# Substitutions in a minibinder against a Bacillota cupin protein

The target was a cupin type-2 domain-containing protein from Bacillota.

Target sequence: MIIVNADLVQSDNRPAVLLKTLFSEKDLDGGRAKFGVITIPPKTRVPLHGMGSHEEDEYSIVIKGSIIAGSNHQEYRMNVGDASLIPAGEEHWAYNDGDEECQIVWVLVKR

Starting binder: SFFPKRSLGERRALRRELRRQHEGVDIERIAALMRKLGYSEEDVQEVRAVYRRAQELLAGGDDSKETIDELEMKVLFLVAWAPWLEKQVAKQ

Co-folded model of the target and the binder:
């Protein structure tokens, strides 16, 4: 068992967000996943420009605040307890239109 | 869409308000706070690009829904982000 306290992890600061990777593929022999938390400040789009995508499948759940998630010309409100699955390669974006920060637990899983 | 539908008159009024808010943005202060929190210079330049893009949209005078939505997102980000950064620095 490997235990990490997120408050002690240095964020991999991306423009406009606090991104903390708590576990990565390197933590296990043959590891296939990254696990972390992203904090999205008020009025903040992720990414700042364009669309995001990656080769991993992304599982996520909102644990604080609210977010608008976008993909394939569709928009979804996600509140605390709402989860999403973004298949590998799917272009996406998120926007925190609120006045409070949003926190999301995410997992990226290699195919 | 979760972005509000607005009349032309409402979009013009919003542009005036967003111009006023943008004029109050201290982009150098934002950059300084980002550096205190360990953001790279590349990250700082991406945020400066948001600031410059908002300036361009304000100067262009285009009141289309798409332009006003982009302008709003960018200005509100800059306005909200400065006090959020201050709070993060205070936690250190």
């Amino acid at each position: 068992m490997i235990i990490v306290n997120a408050d002690l992890v240095q964020s991999d600061n991306r423009p406009a967000v606090l991104l903390k990777t708590l576990f990565s593929e390197k933590d296990l022999d043959g590891g296939r996943a990254k696990f972390g938390v992203i904090t999205i400040p008020p009025k903040t789009r992720v990414p700042l420009h364009g669309m995001g995508s990656h080769e991993e499948d992304e599982y996520s759940i909102v644990i604080k605040g609210s977010i608008i998630a976008g993909s394939n010309h569709q928009e979804y409100r996600m509140n605390v307890g709402d989860a999403s699955l973004i298949p590998a390669g799917e272009e996406h974006w998120a926007y925190n239109d609120g006045d409070e920060e949003c926190q999301i637990v995410w997992v990226l899983v290699k195919r | 869409s979760f972005f509000p539908k607005r009349s032309l008159g409402e979009r013009r009024a919003l542009r005036r308000e967003l111009r006023r808010q943008h004029e109050g943005v201290d982009i150098e202060r934002i950059a300084a706070l980002m550096r205190k929190l360990g953001y790279s210079e590349e990250d700082v330049q991406e945020v400066r690009a948001v600031y410059r893009r908002a300036q361009e949209l304000l100067a262009g005078g285009d009141d289309s829904k798409e332009t006003i939505d982009e302008l709003e997102m960018k200005v509100l980000f800059l306005v909200a982000w400065a006090p959020w950064l201050e709070k993060q620095v205070a936690k250190q």

Every structure and binding outcome described here came from prediction, and none from measurement.

1. Changing binder phenylalanine 2 to proline left predicted binding unchanged. In the parent, the best design so far, this loop residue lay against target Ile68, Glu75, Tyr76 and Arg77, with a backbone hydrogen bond to Glu75. Proline touched only Ile68 and Tyr95 of the target, but the backbone of binder Ser1 now bonded to Glu75, perhaps compensating.

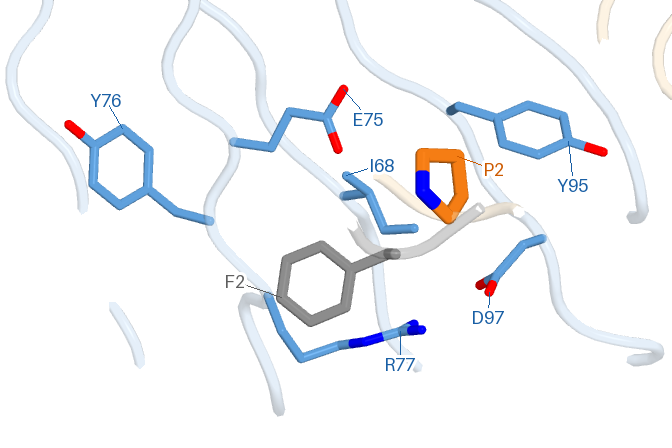
Phenylalanine 2 (gray) to proline (orange), with target residues including Ile68, Glu75 and Tyr95 in blue. In every panel, a dashed line is a polar contact in that particular model; a bond that most other predictions lack is treated as absent in the text.

2. Phenylalanine 77 to tryptophan, in the binder's fourth helix, was predicted to be neutral. Both rings contacted target Ala16, Lys43, Thr44 and Leu48, and tryptophan added a hydrogen bond to Thr44. The site apparently had room for a larger aromatic group without rewarding it, and the parent was kept.

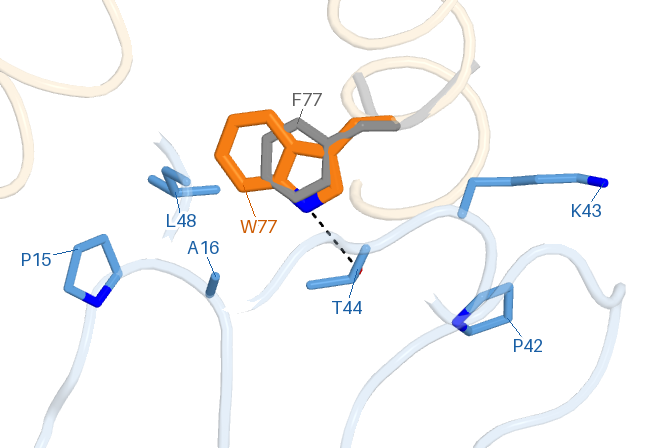
Phenylalanine 77 to tryptophan, with target Ala16, Lys43, Thr44 and Leu48.

3. Leucine 76 to tryptophan, in the same helix, gave a poorer predicted binder. Either side chain rested against target Lys43 alone, so the contacts did not explain the loss. Lysine offers only a narrow hydrocarbon stem for packing, which may have suited leucine better than a broad ring.

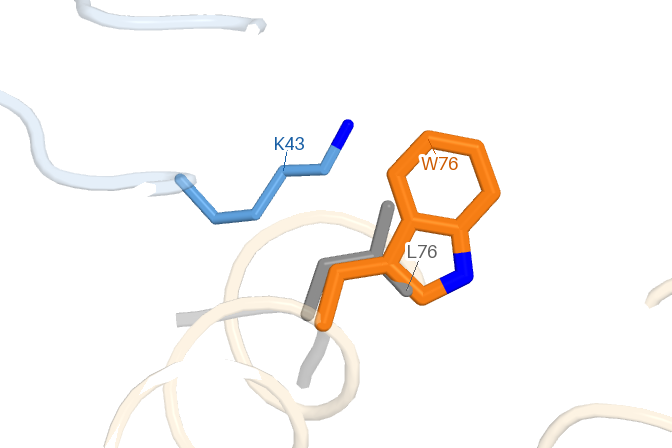
Leucine 76 to tryptophan, beside target Lys43.

4. Leucine 76 to valine also scored below the parent. Valine still reached target Lys43, but binder Phe77 lost its contact with that lysine, and binder Phe3 left target Glu75. Valine is shorter, branches close to the backbone and is less suited to helices, so it may have disturbed the local fit.

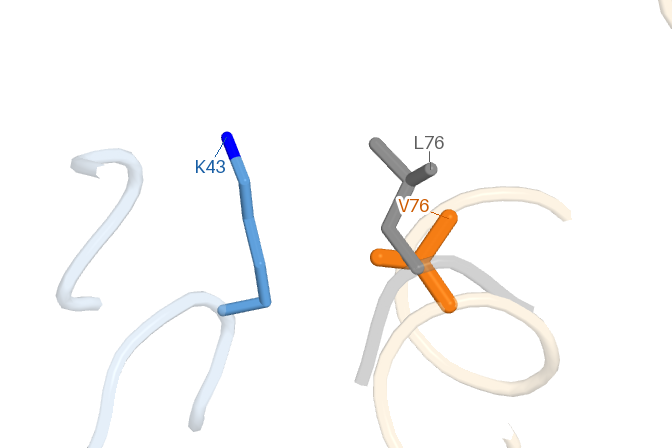
Leucine 76 to valine, beside target Lys43.

5. Glutamine 88 to asparagine, late in the binder's fourth helix, was predicted to be deleterious. Both amides only grazed target Leu18. Farther away, binder Leu37 and Tyr39 lost contact with target Asn13, and binder Met73 with target Arg45, although it was unclear how a shorter side chain here would cause that.

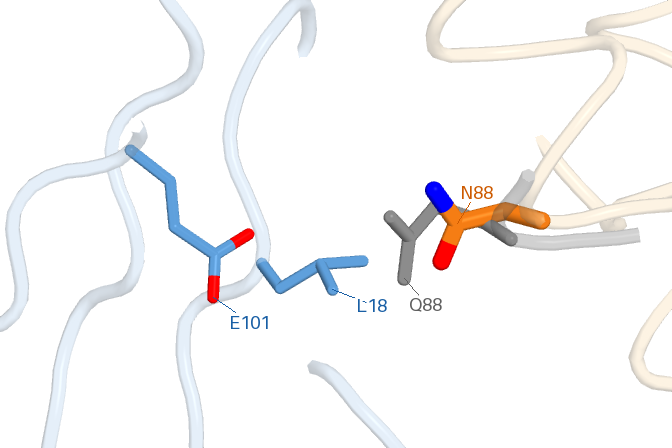
Glutamine 88 to asparagine, near target Leu18 and Glu101.

6. With glutamine 88 changed to lysine, predicted binding was unchanged. Lysine made fuller contact with target Leu18 and formed a salt bridge with target Glu101, yet did not displace the parent. Charge pairs at the edge of an interface often gain little, because both partners give up favorable interactions with water.

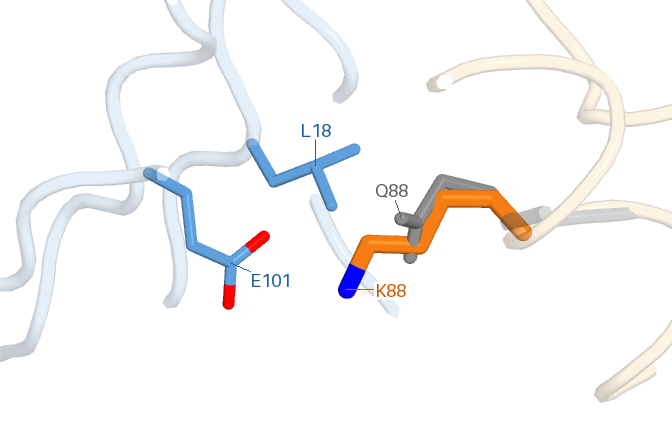
Glutamine 88 to lysine, near target Leu18 and Glu101.

7. Methionine 73 to glutamine, in the fourth helix, scored about level with the parent. Glutamine, polar but similar in length, preserved the contacts with target Arg45 and Tyr95. Binder Phe3 gained contact with target Ile68 and Trp93, while binder Leu37 lost its backbone hydrogen bond to target Asn13. Position 73 did not seem to require a hydrophobic residue.

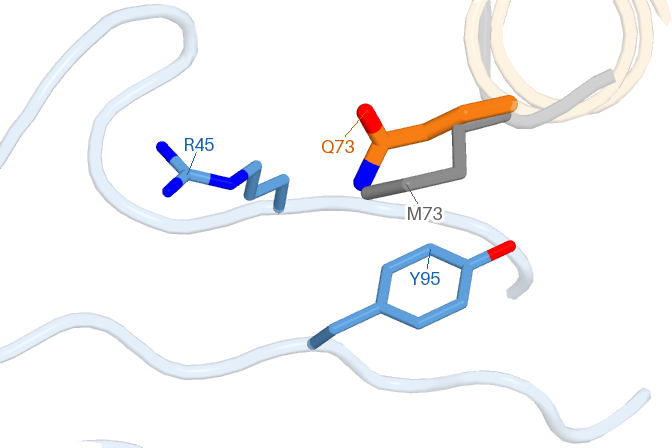
Methionine 73 to glutamine, with target Arg45 and Tyr95.

8. Phenylalanine 77 to tyrosine was disfavored by the calculation. The new side chain hydrogen-bonded to the backbone of target Pro15 and stayed against Lys43, Thr44 and Leu48, but lost contact with Ala16. Accommodating the hydroxyl may have shifted the ring, costing more in packing than the bond returned.

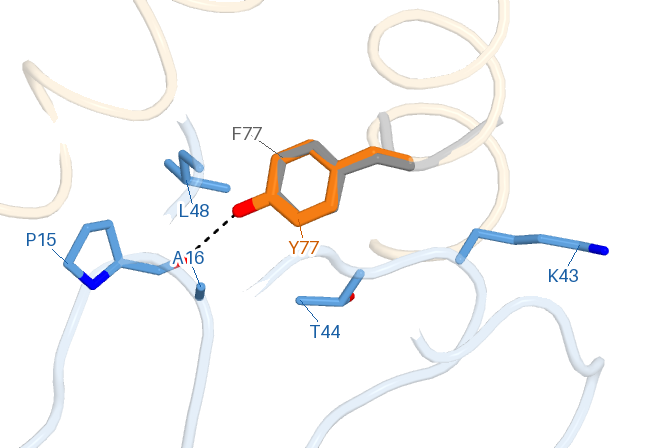
Phenylalanine 77 to tyrosine, with target Pro15, Ala16, Thr44 and Leu48.

9. Phenylalanine 77 to histidine reduced predicted binding. Histidine formed hydrogen bonds to target Thr44 and the backbone of Lys43, but gave up the nonpolar contacts with Ala16 and Leu48. Binder Met73 also left target Arg45. Taken together, the mutants at position 77 suggested that covering both Ala16 and Leu48 mattered more than adding hydrogen bonds.

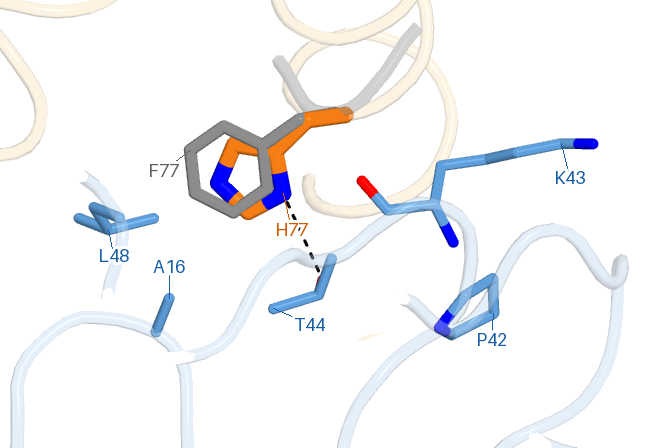
Phenylalanine 77 to histidine, with target Ala16, Lys43, Thr44 and Leu48.

10. Alanine 80 to serine, in the fourth helix, was predicted to be neutral. Alanine sat against target Pro42 and Lys43, whereas serine touched Lys43 and hydrogen-bonded to the Pro42 backbone. Binder Trp81 gained a bond to the backbone of target Ala16, but contacts with target Asn13 and Arg45 disappeared, possibly cancelling the gains.

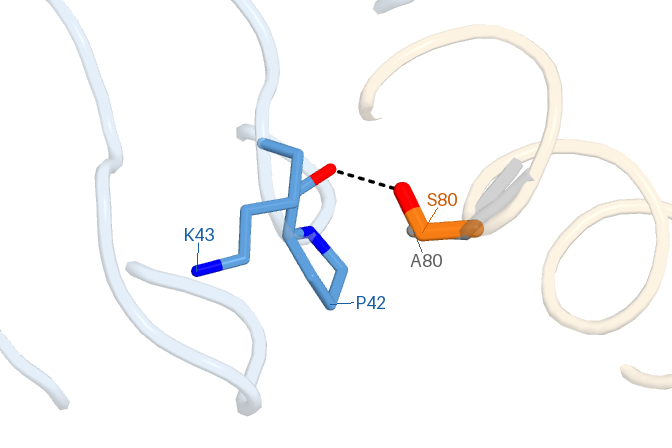
Alanine 80 to serine, beside target Pro42 and Lys43.

11. The methionine 73 to aspartate mutant was a poorer predicted binder. Aspartate lost methionine's contact with target Arg45 and only brushed Tyr95, while binder Phe77 parted from target Lys43. A negative charge might be expected to suit a nearby arginine, but this side chain was probably too short to take advantage of it.

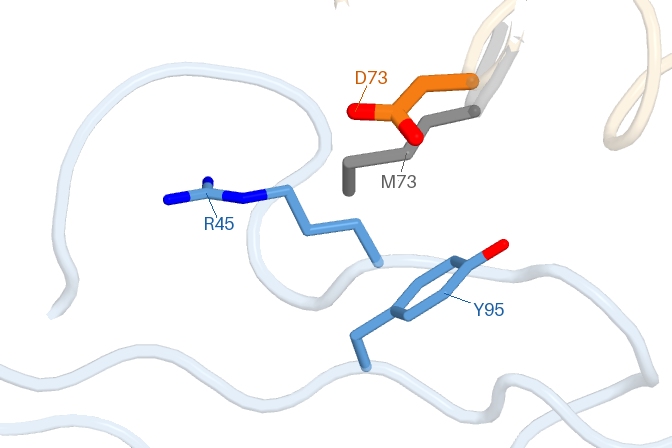
Methionine 73 to aspartate, with target Arg45 and Tyr95.

12. Valine 47 to tryptophan, in the binder's third helix, made no clear difference to predicted binding. Valine had scarcely reached target Leu48, and tryptophan found no consistent partner on the target. Other binder residues lost contacts with target Asn13, Pro15 and Pro42, so the added bulk did not extend the interface.

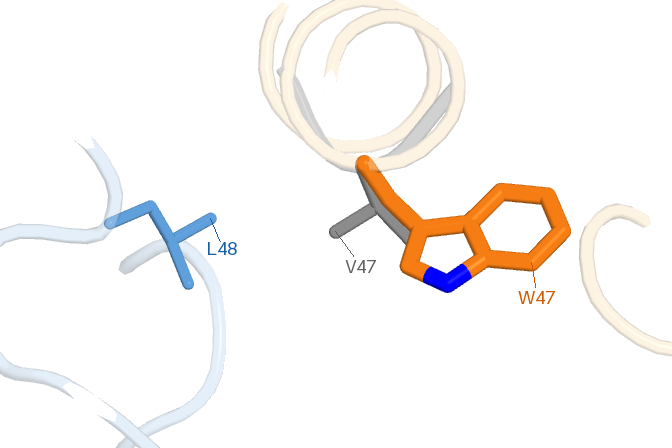
Valine 47 to tryptophan, near target Leu48.

13. Alanine 80 to glutamine scored below the parent. The contacts with target Pro42 and Lys43 persisted and offered no explanation. Since serine had been tolerated, a reasonable inference was that the helix passed too close to the target here to accommodate a long side chain comfortably.

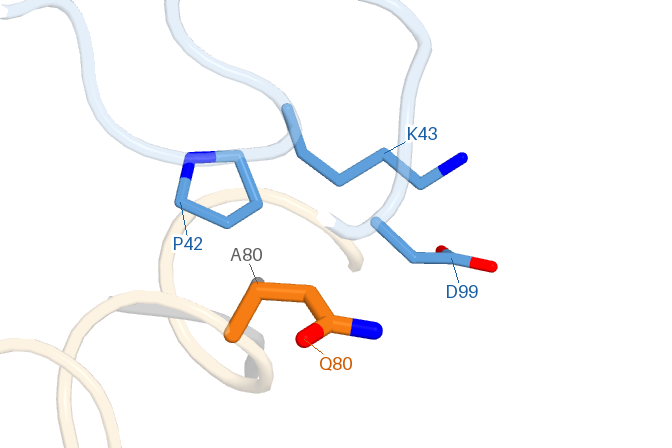
Alanine 80 to glutamine, with target Pro42, Lys43 and Asp99.

14. Tryptophan 81 to tyrosine, in the fourth helix, greatly improved predicted binding, and this mutant became the parent. Tyrosine lay against target Ala16 and Pro41, as tryptophan had, and binder Tyr39 lost contact with target Pro15. The contacts therefore did not account for so large a gain. The smaller ring may simply have seated better on this compact nonpolar patch.

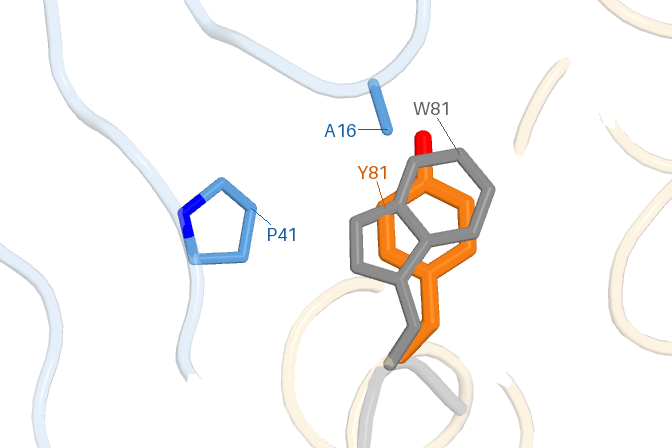
Tryptophan 81 to tyrosine, with target Ala16 and Pro41.

15. Threonine 67 to valine, made on the new parent, left predicted binding unchanged. The substitution exchanged a hydroxyl for a methyl group early in the fourth helix. Neither residue made lasting contact with the target, which probably explained the indifference, and threonine was retained.

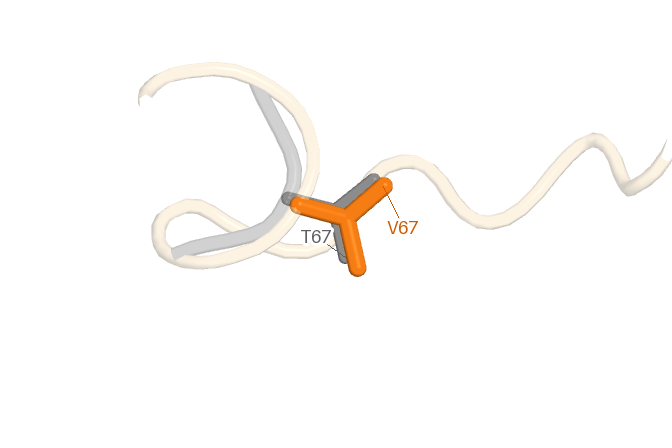
Threonine 67 to valine, with no target residue close enough to be drawn.

16. Tyrosine 81 to arginine was predicted to be deleterious. Arginine touched target Ala16 and hydrogen-bonded to its backbone, but lost Pro41. Binder Ala80 and Trp84 also came away from target Pro42, and binder Tyr39 lost a bond to the backbone of target Val17. Aromatic rings stack well against proline, and a flexible, charged chain was probably a poor substitute.

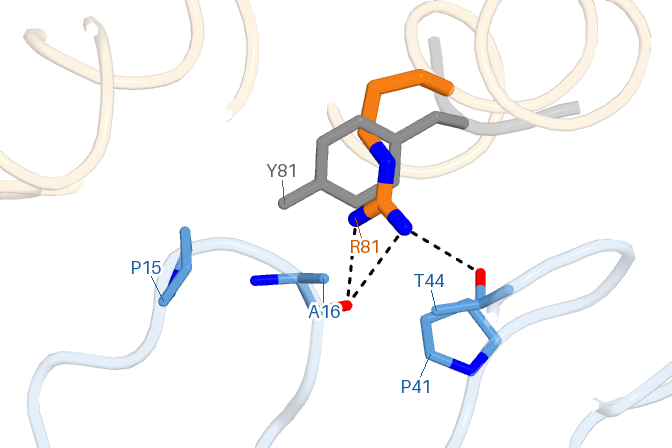
Tyrosine 81 to arginine, with target Pro15, Ala16, Pro41 and Thr44.

17. Methionine 73 to glutamate gave a better predicted binder and was carried forward alongside Tyr81. Glutamate kept the contact with target Arg45 but not Tyr95, and binder Asp43 gained contact with target Asn13. Glutamine had offered similar reach without charge, and aspartate charge without reach, so having both near Arg45 plausibly helped, although no salt bridge was identified.

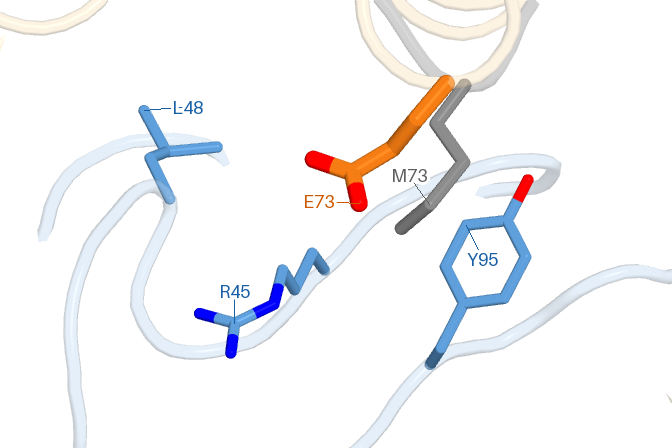
Methionine 73 to glutamate, with target Arg45, Leu48 and Tyr95.

18. Phenylalanine 2 to leucine scored about the same as this parent and was not adopted. Leucine preserved the loop's contacts with target Ile68, Glu75, Tyr76 and Arg77. Binder Glu73 picked up target Tyr95, while binder Asp43 lost target Asn13. As with proline, an aromatic ring seemed dispensable here.

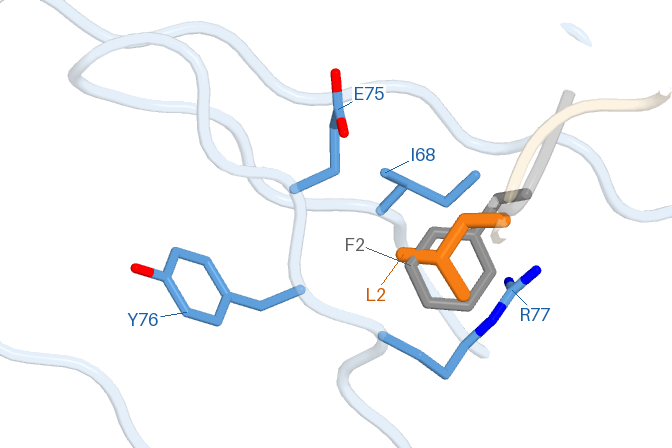
Phenylalanine 2 to leucine, with target Ile68, Glu75, Tyr76 and Arg77.

19. Alanine 80 to isoleucine was strongly disfavored by the calculation. Isoleucine still met target Pro42 and Lys43, but distant contacts rearranged. Binder Asp43 lost target Asn13 and its bond to the Arg14 backbone, binder Tyr39 traded target Ala16 for Arg14, and binder Ser1 and Phe2 gained hydrogen bonds to target Glu75. The branched side chain may have acted as a wedge, shifting the binder.

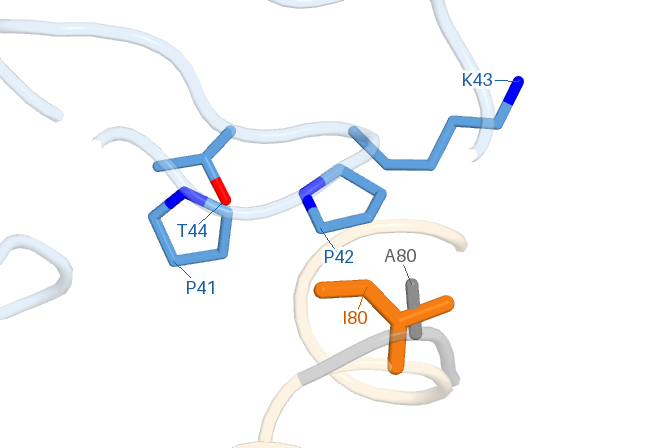
Alanine 80 to isoleucine, with target Pro41, Pro42, Lys43 and Thr44.

The best design combined tryptophan 81 to tyrosine with methionine 73 to glutamate. It was a far better predicted binder than the starting design, and its interface was modelled with confidence.

Final binder: SFFPKRSLGERRALRRELRRQHEGVDIERIAALMRKLGYSEEDVQEVRAVYRRAQELLAGGDDSKETIDELEEKVLFLVAYAPWLEKQVAKQ

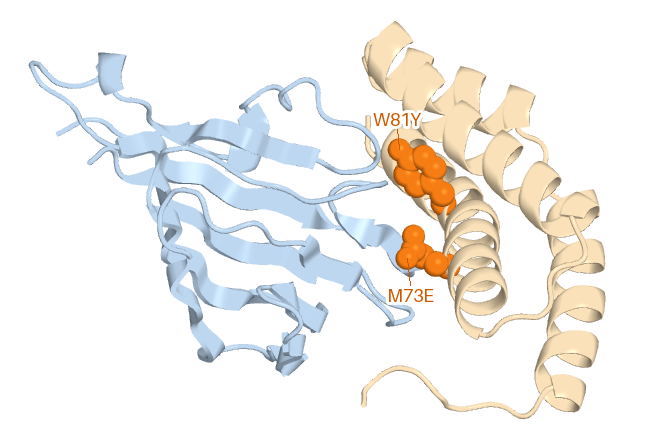
The final complex, with the target pale blue, the binder pale orange and the substituted Glu73 and Tyr81 side chains as orange spheres.

The predictions favored an interface built around the binder's fourth helix. Position 81 did best with tyrosine, which lay against target Ala16 and Pro41 and, in the final model, hydrogen-bonded to the Ala16 backbone. Position 73 favored a long acidic side chain beside target Arg45, and position 76 favored leucine against target Lys43. Position 77 called for a largely nonpolar ring, phenylalanine or tryptophan, spanning target Ala16 and Leu48, and position 80 for a small residue, alanine or serine, beside target Pro42.

Binder Trp84 also covered target Leu18, Pro41 and Pro42, while binder Tyr39 and Asp43 held the target loop from Asn13 to Val17, but these positions were never varied. Binder positions 2, 47 and 67 tolerated the substitutions tried.

The calculation disfavored bulk at binder position 80, tyrosine or histidine at 77, arginine at 81, tryptophan or valine at 76, and shortened side chains at 73 and 88. A new hydrogen bond or salt bridge was not in itself enough to improve predicted binding, which seemed to depend more on side-chain size and reach.